# Fitting a helical minibinder to a charged patch on a Bartonella protein

A surface rich in lysine, aspartate and glutamate is comfortable in water. To cover it, a binder must compensate for the water it displaces, pair up charges and find whatever nonpolar surface is available. That is the problem at this site on an integral membrane protein from Bartonella, where charged loops lie beside a tryptophan and a valine.

Target sequence: MFYCRDRFCKIGLENVKKHEGLFQQTRQKKLKVFLLNVLILFLCTEYVRADFRVCNMTQKTVGIALGYRIPSDWMSEGWWVVPPTMCKTLIDGPLSSRFYYLYAEDAQKKGSWVGSVTMCVKDSKFVIEGVHDCFARGFQKATFEEIDTGDQTSWMVQLIDRPFLNNSVSKSPNTSEASP

Starting binder, 64 residues: DPELRRLARDFRRASRAVREFFRQNYPGVPEGQAARLFALRSNLTLRRVEYFLYLDRKEEEAQQ

The two are predicted to dock like this:
Amino acid sequence: MFYCRDRFCKIGLENVKKHEGLFQQTRQKKLKVFLLNVLILFLCTEYVRADFRVCNMTQKTVGIALGYRIPSDWMSEGWWVVPPTMCKTLIDGPLSSRFYYLYAEDAQKKGSWVGSVTMCVKDSKFVIEGVHDCFARGFQKATFEEIDTGDQTSWMVQLIDRPFLNNSVSKSPNTSEASP
Amino acid sequence: DPELRRLARDFRRASRAVREFFRQNYPGVPEGQAARLFALRSNLTLRRVEYFLYLDRKEEEAQQ
């Protein structure tokens, strides 16, 4: 089971700097230098940017594939490799969909993070359009976990060492509502 | 790079083993073959992770 916390989609800086007392002293060079430094800090604090990322909180290196919807079809894409304690951004920028699909595996371990939604994968790096006829097209299948991001534009998934909890029934992502 | 060649070879061999399994048994997994498939897939995962991790490290080095 992936852990998803929507509070990671928002990084707020709640430090209201007091400016009581001393702001009136000089408006010559020091005001210009202060305003330039504030502008630089503003530009440097653009660290809050939207993405879809996966953080590996396990003791093993994990391989990851992502499923998503485009207007014409379902897509699957891989592989990202994430060492222990590291994060990888899978999608840069604001999320354009509510549902994403995640497949993650480590070598030699039981309790892989598998879901119930079948999508196509292949052994090398890939971007695959469509989810039908994977074998006939020369691909393989994997079962992806559905991630509901709601209306958030940013999302972080934590992979942890837990037994997989699944109903074991696999379904196509072609269900209504953009839900596989 | 001898390490890259070794990792790539091992990955390709593991990939071929899984594809050969499915070619012989398409479209399903015969009864009694699930353990064999699990072993082949586990090995493929290991070789993929080793190979792609090495590639990622080389790409990072090249960007510095």

All structures and binding effects here are computed rather than measured. Each mutant is compared with its parent, the best design so far, and every substitution is in the binder.

## The second helix and the nonpolar patch

The first mutant is L46V+R48W+L53Y. In the parent, L46 touches target A107 and L53 touches target V81. Binder R48 lies against target W79, forms salt bridges with E105 and D123, and hydrogen-bonds to the D123 backbone.

This binder is predicted to be a far weaker hit than its parent, and the model cannot place it reliably. Tryptophan cannot replace arginine's charge pairing, a plausible cause, although the other substitutions may contribute.

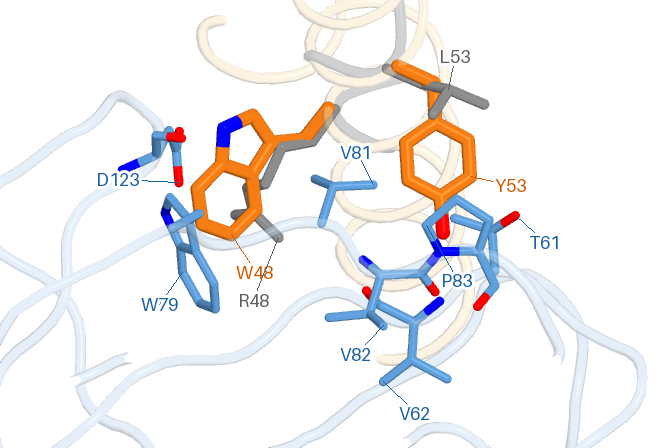
R48W and L53Y are laid onto the parent's pose near target W79, V81 and D123, with old side chains gray, new ones orange and target residues blue. Each close-up shows one of several predicted models, with close polar atoms joined by dashes; the description keeps to bonds found in a majority of the models.

V49M+L53F+D56R alters binder residues that touch target T61, touch target V81 and pair with target K88, respectively. The model expects binding to fall, and it finds no dependable pose. Arginine at 56 would turn an attraction to lysine into a repulsion, while the larger side chains at 49 and 53 might crowd the surface.

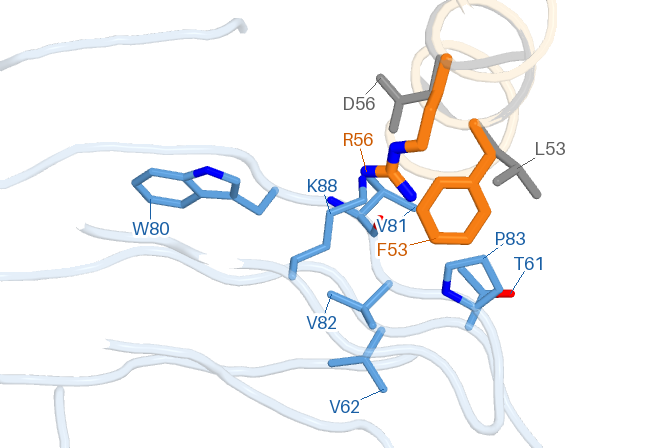
D56R and L53F are overlaid on the parent's pose near target V81, P83 and K88.

## Around the target's aspartate and its neighbors

S15R+R19S moves an arginine one turn along the first helix. Both original residues engage target D123, S15 through a hydrogen bond and R19 through a salt bridge.

The calculations indicate that the swap strongly disfavors complex formation, leaving the bound geometry uncertain. Net charge is unchanged, so the placement of these groups probably matters more than simply having a positive charge nearby.

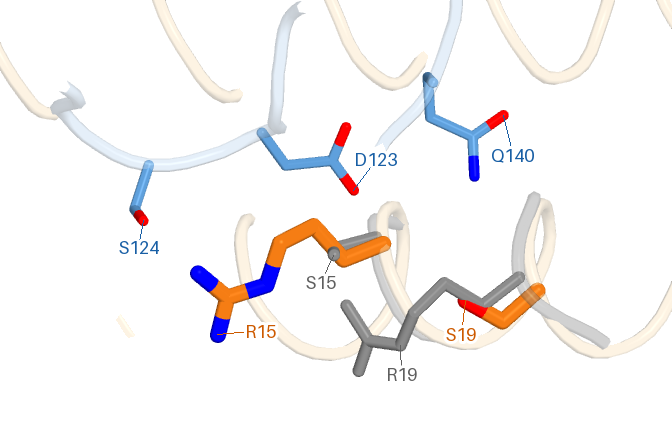
S15R and R19S are set on the parent's pose beside target D123, S124 and Q140.

F11R+S42Y+T45N spans both helices. Binder F11 rests against target D123, and S42 grazes target A107. Binder T45 hydrogen-bonds to target E105 and lies along E105, D106 and A107.

Given these substitutions, the model expects greatly diminished binding. No clear pose emerges. Tyrosine may be too large for position 42, or the more polar residues at 11 and 45 may fit poorly, but these effects cannot be separated.

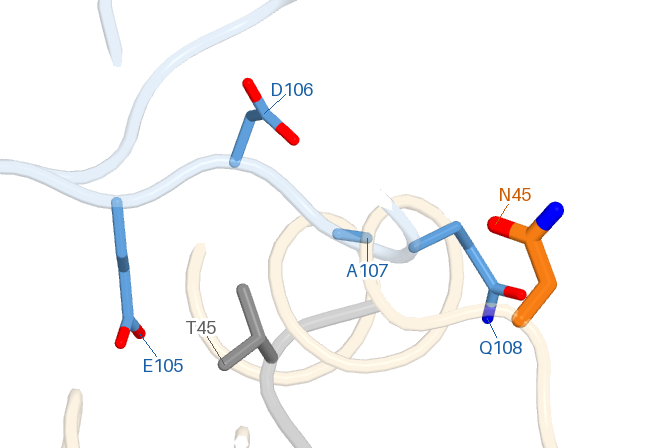
T45N is superimposed on the parent's pose alongside target E105, D106 and A107.

F52G+L53A shortens neighboring side chains. Binder F52 contacts target W79, V81, S124 and K125, while L53 shares the V81 contact.

The pair is predicted to weaken binding sharply, and the mutant has no well-defined placement. It likely gives up too much nonpolar contact, and glycine may also loosen the helix.

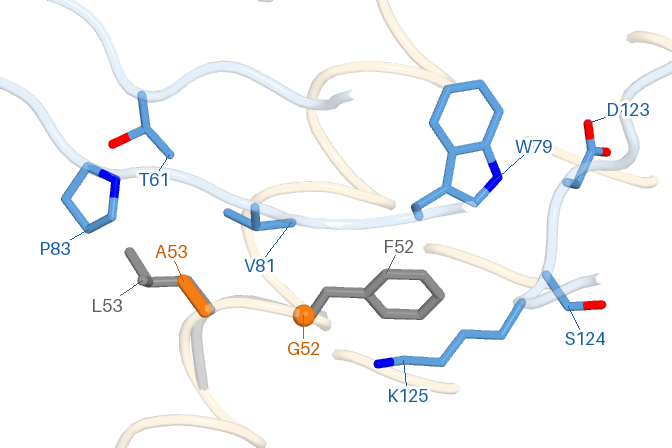
F52G and L53A are drawn on the parent's pose facing target W79, V81 and K125.

The next change is L44V+R48Q. Binder L44 leans on target D123, next to the network that R48 forms with target W79, E105 and D123.

The predicted outcome is a steep decline, with no trustworthy structure. Glutamine can hydrogen-bond but cannot form salt bridges, and valine has less reach than leucine. Both mutants lacking R48 fare badly, which suggests a role for its charge without isolating it.

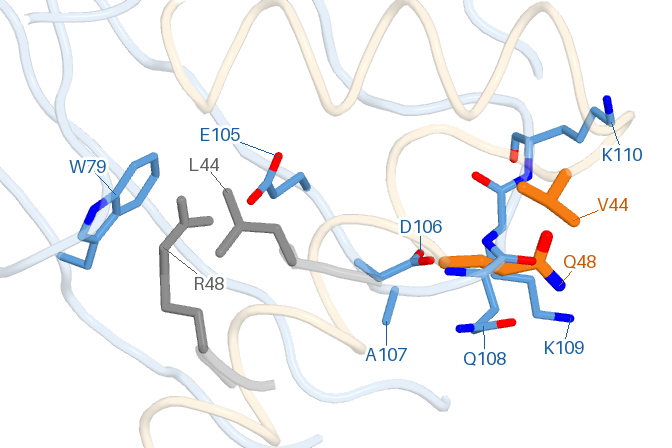
R48Q and L44V are mapped onto the parent's pose near target W79, E105 and A107.

F11S+L44Q+L46R makes three nonpolar positions polar. In the parent, F11 and L44 meet target D123, and L46 meets target A107.

The resulting binder is a far weaker predicted hit, and its contacts cannot be assigned. The original side chains may shelter the polar bonds around target D123, support the binder's own fold, or both.

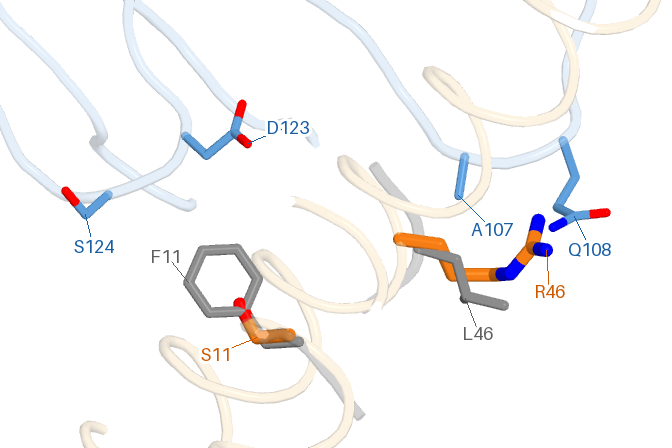
F11S and L46R are overlaid on the parent's pose with target A107, Q108, D123 and S124.

F11H changes only the binder ring that rests against target D123. Here the model expects binding to fall, and it does not settle on a pose. Histidine is aromatic but smaller and more polar, so this position appears to benefit from phenylalanine's nonpolar bulk, even beside an acid.

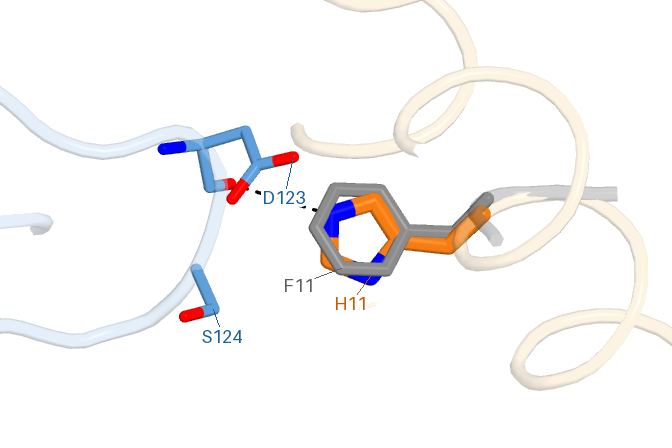
F11H is shown with target D123 and S124.

S15T+L46E alters the binder's hydrogen-bond donor to target D123 and its leucine against target A107. By the calculations, this strongly disfavors the complex, whose arrangement remains unresolved.

Threonine keeps a hydroxyl, but its extra methyl may not fit. Glutamate, meanwhile, puts a charge where a nonpolar contact was. Either could be responsible.

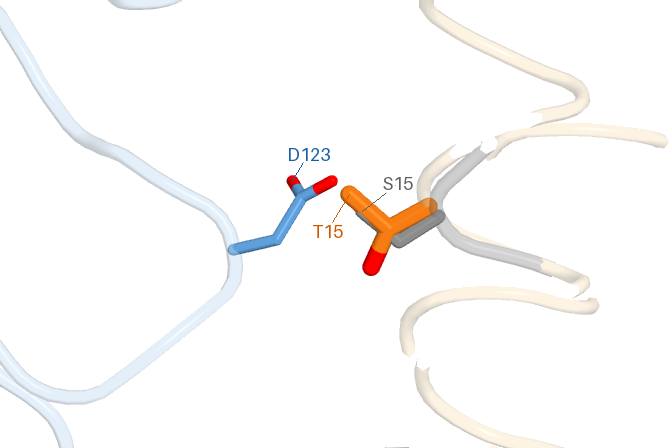
S15T is laid onto the parent's pose next to target D123.

## Along the target's lysine-bearing loop

F38L replaces a binder ring that only brushes target K110. It is predicted to leave binding about unchanged. The leucine makes no persistent target contact, suggesting that the ring contributes little in this parent. The substitution is not kept, and the starting design remains the parent.

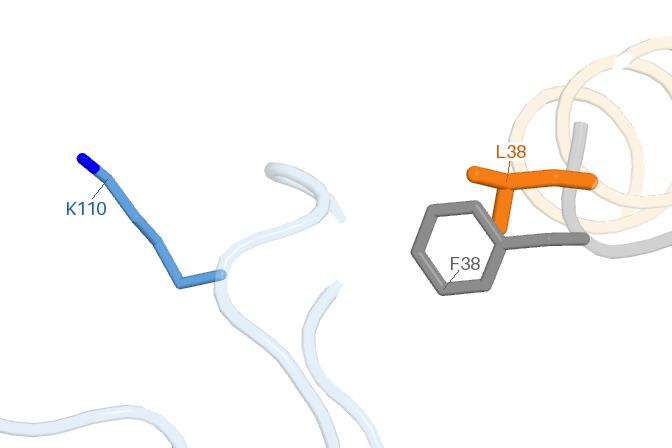
F38L is shown near target K110.

Another single change is T45I, at the threonine that hydrogen-bonds to target E105 and lies along E105, D106 and A107. The predicted outcome is an improvement, and this mutant becomes the parent.

Isoleucine loses the hydrogen bond but touches the same target residues. Its larger nonpolar surface probably fits their carbon atoms well, and it generally suits a helix better than threonine does. A hydrogen bond can be worth little when both partners could bond to water instead.

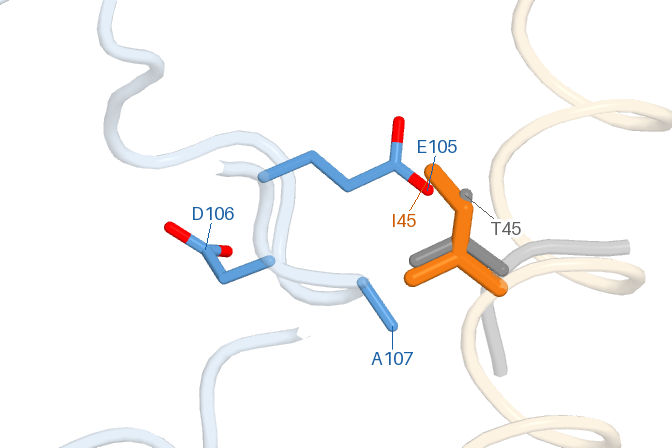
T45I is shown against target E105, D106 and A107.

## The nonpolar patch and the supporting helices

L53Q changes a binder leucine that now contacts both V81 and P83 on the target. The mutant is modelled as a weaker hit than its parent and is dropped.

Glutamine only skims target T61, V81 and P83. Binder F38 gains contact with target K110, but apparently not enough to compensate. A polar amide seems a poor match for valine and proline.

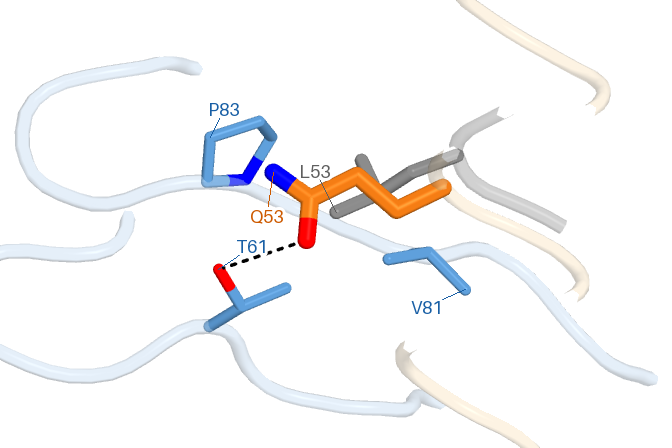
L53Q is shown beside target T61, V81 and P83.

In F22Y+F52L, binder F22 starts with no lasting target contact, whereas F52 sits against target W79, V81 and K125. The model expects binding to rise, and both substitutions carry forward.

Binder L52 retains those partners, and Y22 lightly touches target Q140. A ring therefore seems optional at 52, though the gain cannot be assigned to either substitution alone.

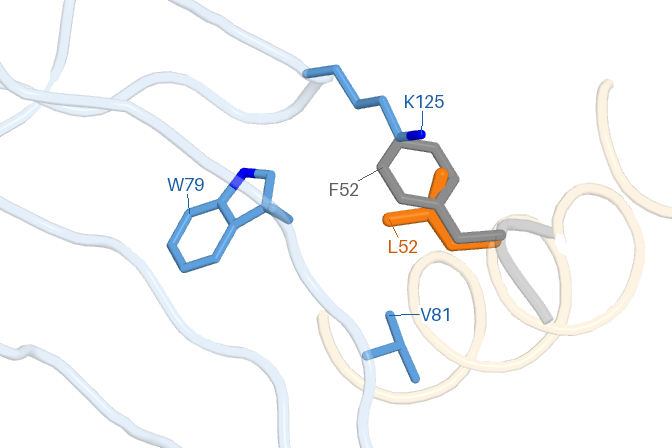
F52L is shown with target W79, V81 and K125.

S15N+I45V changes the serine bonded to target D123 and the isoleucine now touching target E105, D106, A107 and K109. The calculations indicate that the pair strongly disfavors association, and they yield no reliable pose.

Valine may give up useful reach, while asparagine may not reproduce serine's bonding geometry. Every replacement of binder S15 has accompanied a large loss, though always alongside another substitution.

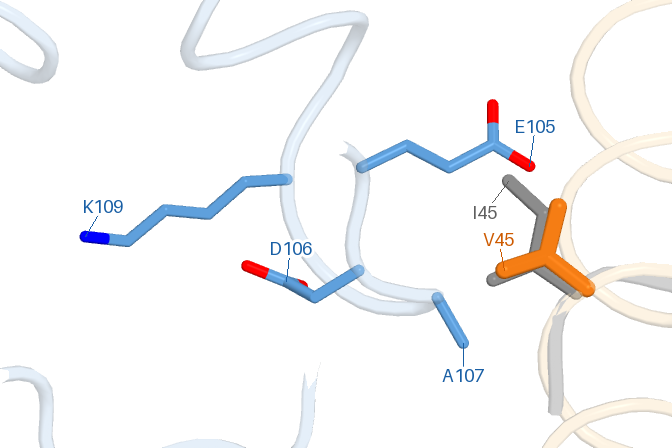
I45V is shown alongside target E105, D106, A107 and K109.

V18A+E50A+L52F restores the ring at 52, where leucine touches target W79, V81 and K125. Neither binder V18 nor E50 has a consistent target contact. Given this combination, the model expects improved binding, and it becomes the parent.

Binder F52 keeps the same partners, and neither alanine engages the target. The pose shifts, however, and binder R41 no longer sits close to the like-charged target K109. Less repulsion or alanine's preference for helices could help, but the contacts at the substituted positions do not explain the gain.

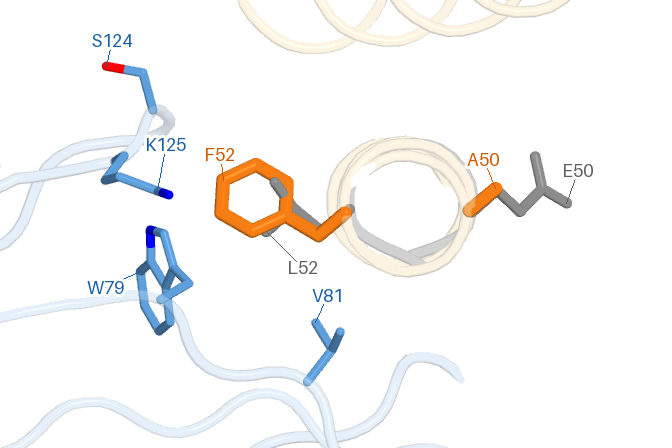
L52F and E50A are shown with target W79, V81, S124 and K125.

## The first helix and the interface rim

F11V+R19L+R41Y involves both helices. Binder F11 touches target D123 and S124, R19 pairs with target D123 and contacts Q140, and R41 grazes target E105.

Together they are predicted to weaken binding greatly, leaving no convincing pose. Losing a salt bridge and an aromatic neighbor around the same aspartate is a likely cause, although tyrosine's effect is unknown.

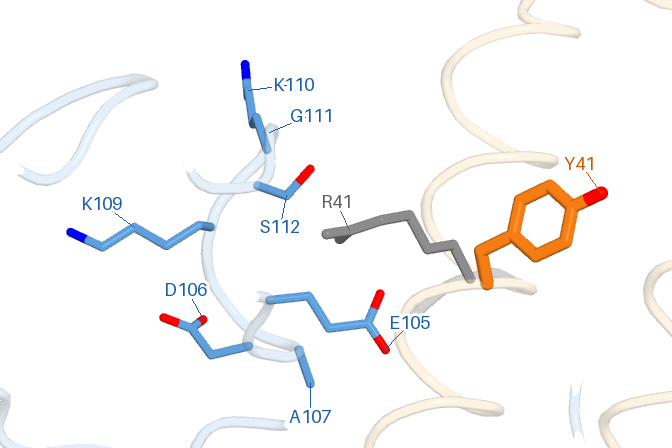
R41Y is placed on the parent's pose near target E105, K109 and K110.

R19K+F38V+R41L revisits those binder arginines, one paired with target D123 and the other grazing target E105. It also changes F38, which now rests against target K109 and K110.

The computed outcome is a large decline, and the new contacts are uncertain. Lysine retains the charge at 19 but lacks arginine's reach and flat hydrogen-bonding group. The changes at 38 and 41 may matter too, since the ring makes fuller contact in this parent than in the starting design.

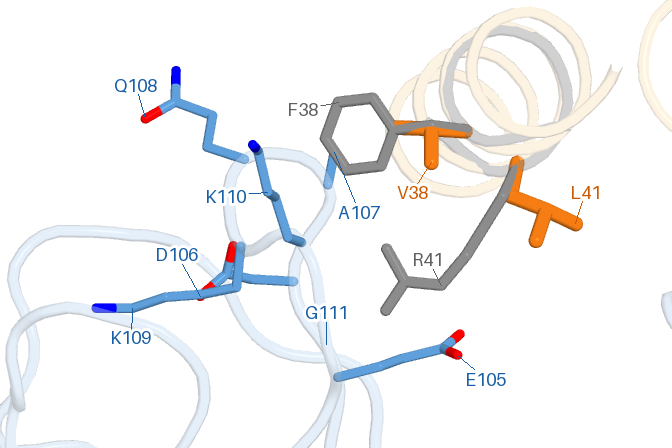
R41L and F38V are overlaid on the parent's pose near target E105, K109 and K110.

L37Y replaces a binder leucine with no stable target contact. The mutant is predicted to be a comparable hit to its parent and is not kept. Tyrosine does not engage the target either, which fits the neutral result. Binder Y22 gains contact with target F135 without an evident benefit.

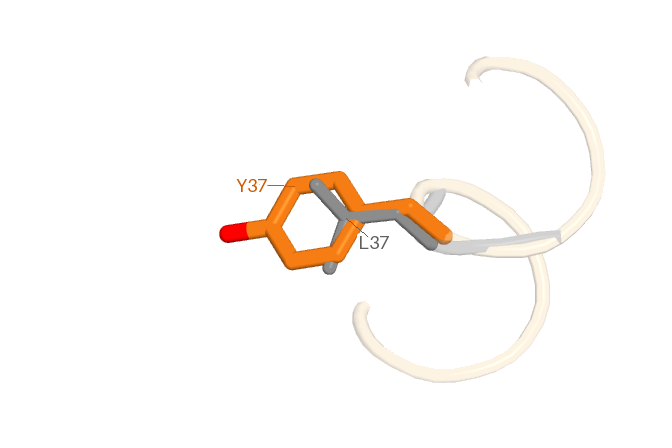
L37Y is shown with no target residue close enough to draw.

## What this target wants

The best design carries V18A+F22Y+T45I+E50A, with position 52 back to phenylalanine. It is predicted to bind far better than the start, through a confidently modelled interface.

Final sequence: DPELRRLARDFRRASRAAREFYRQNYPGVPEGQAARLFALRSNLILRRVAYFLYLDRKEEEAQQ

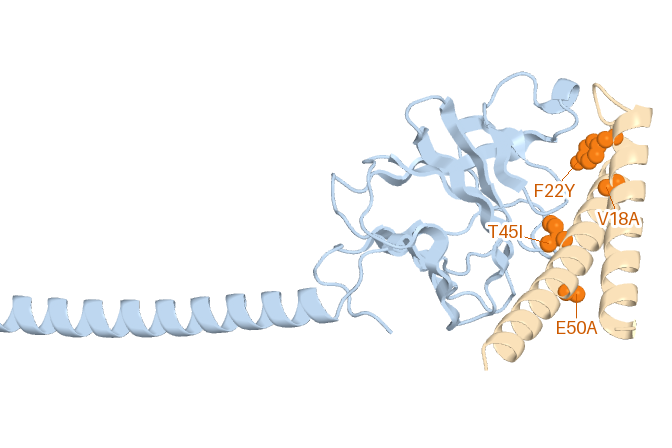
The final complex shows the target in pale blue and the binder in pale orange, with side chains that differ from the start as orange spheres.

The predictions favor surrounding target D123 with well-placed polar groups and nonpolar cover. Binder S15 supplies a small hydroxyl, R19 a salt bridge, and F11 and L44 the cover. Binder R48 bonds to the aspartate's backbone while pairing with target E105 and lying against W79. Farther along, binder D56 complements target K88. Of these binder positions, only 11 is tested alone, so the other preferences are less certain.

Elsewhere, the predictions favor nonpolar binder side chains: isoleucine at 45 along target E105 to A107, leucine at 46 beside target A107, phenylalanine or leucine at 52 over target W79 and V81, and leucine at 53 against target V81 and P83. Binder A18, Y22 and A50 belong to favorable combinations, but their individual contributions are unresolved.

The modelled results argue against making those nonpolar contacts polar, stripping the side chains at 52 and 53, rearranging the partners of target D123, or facing a target lysine with a positive charge.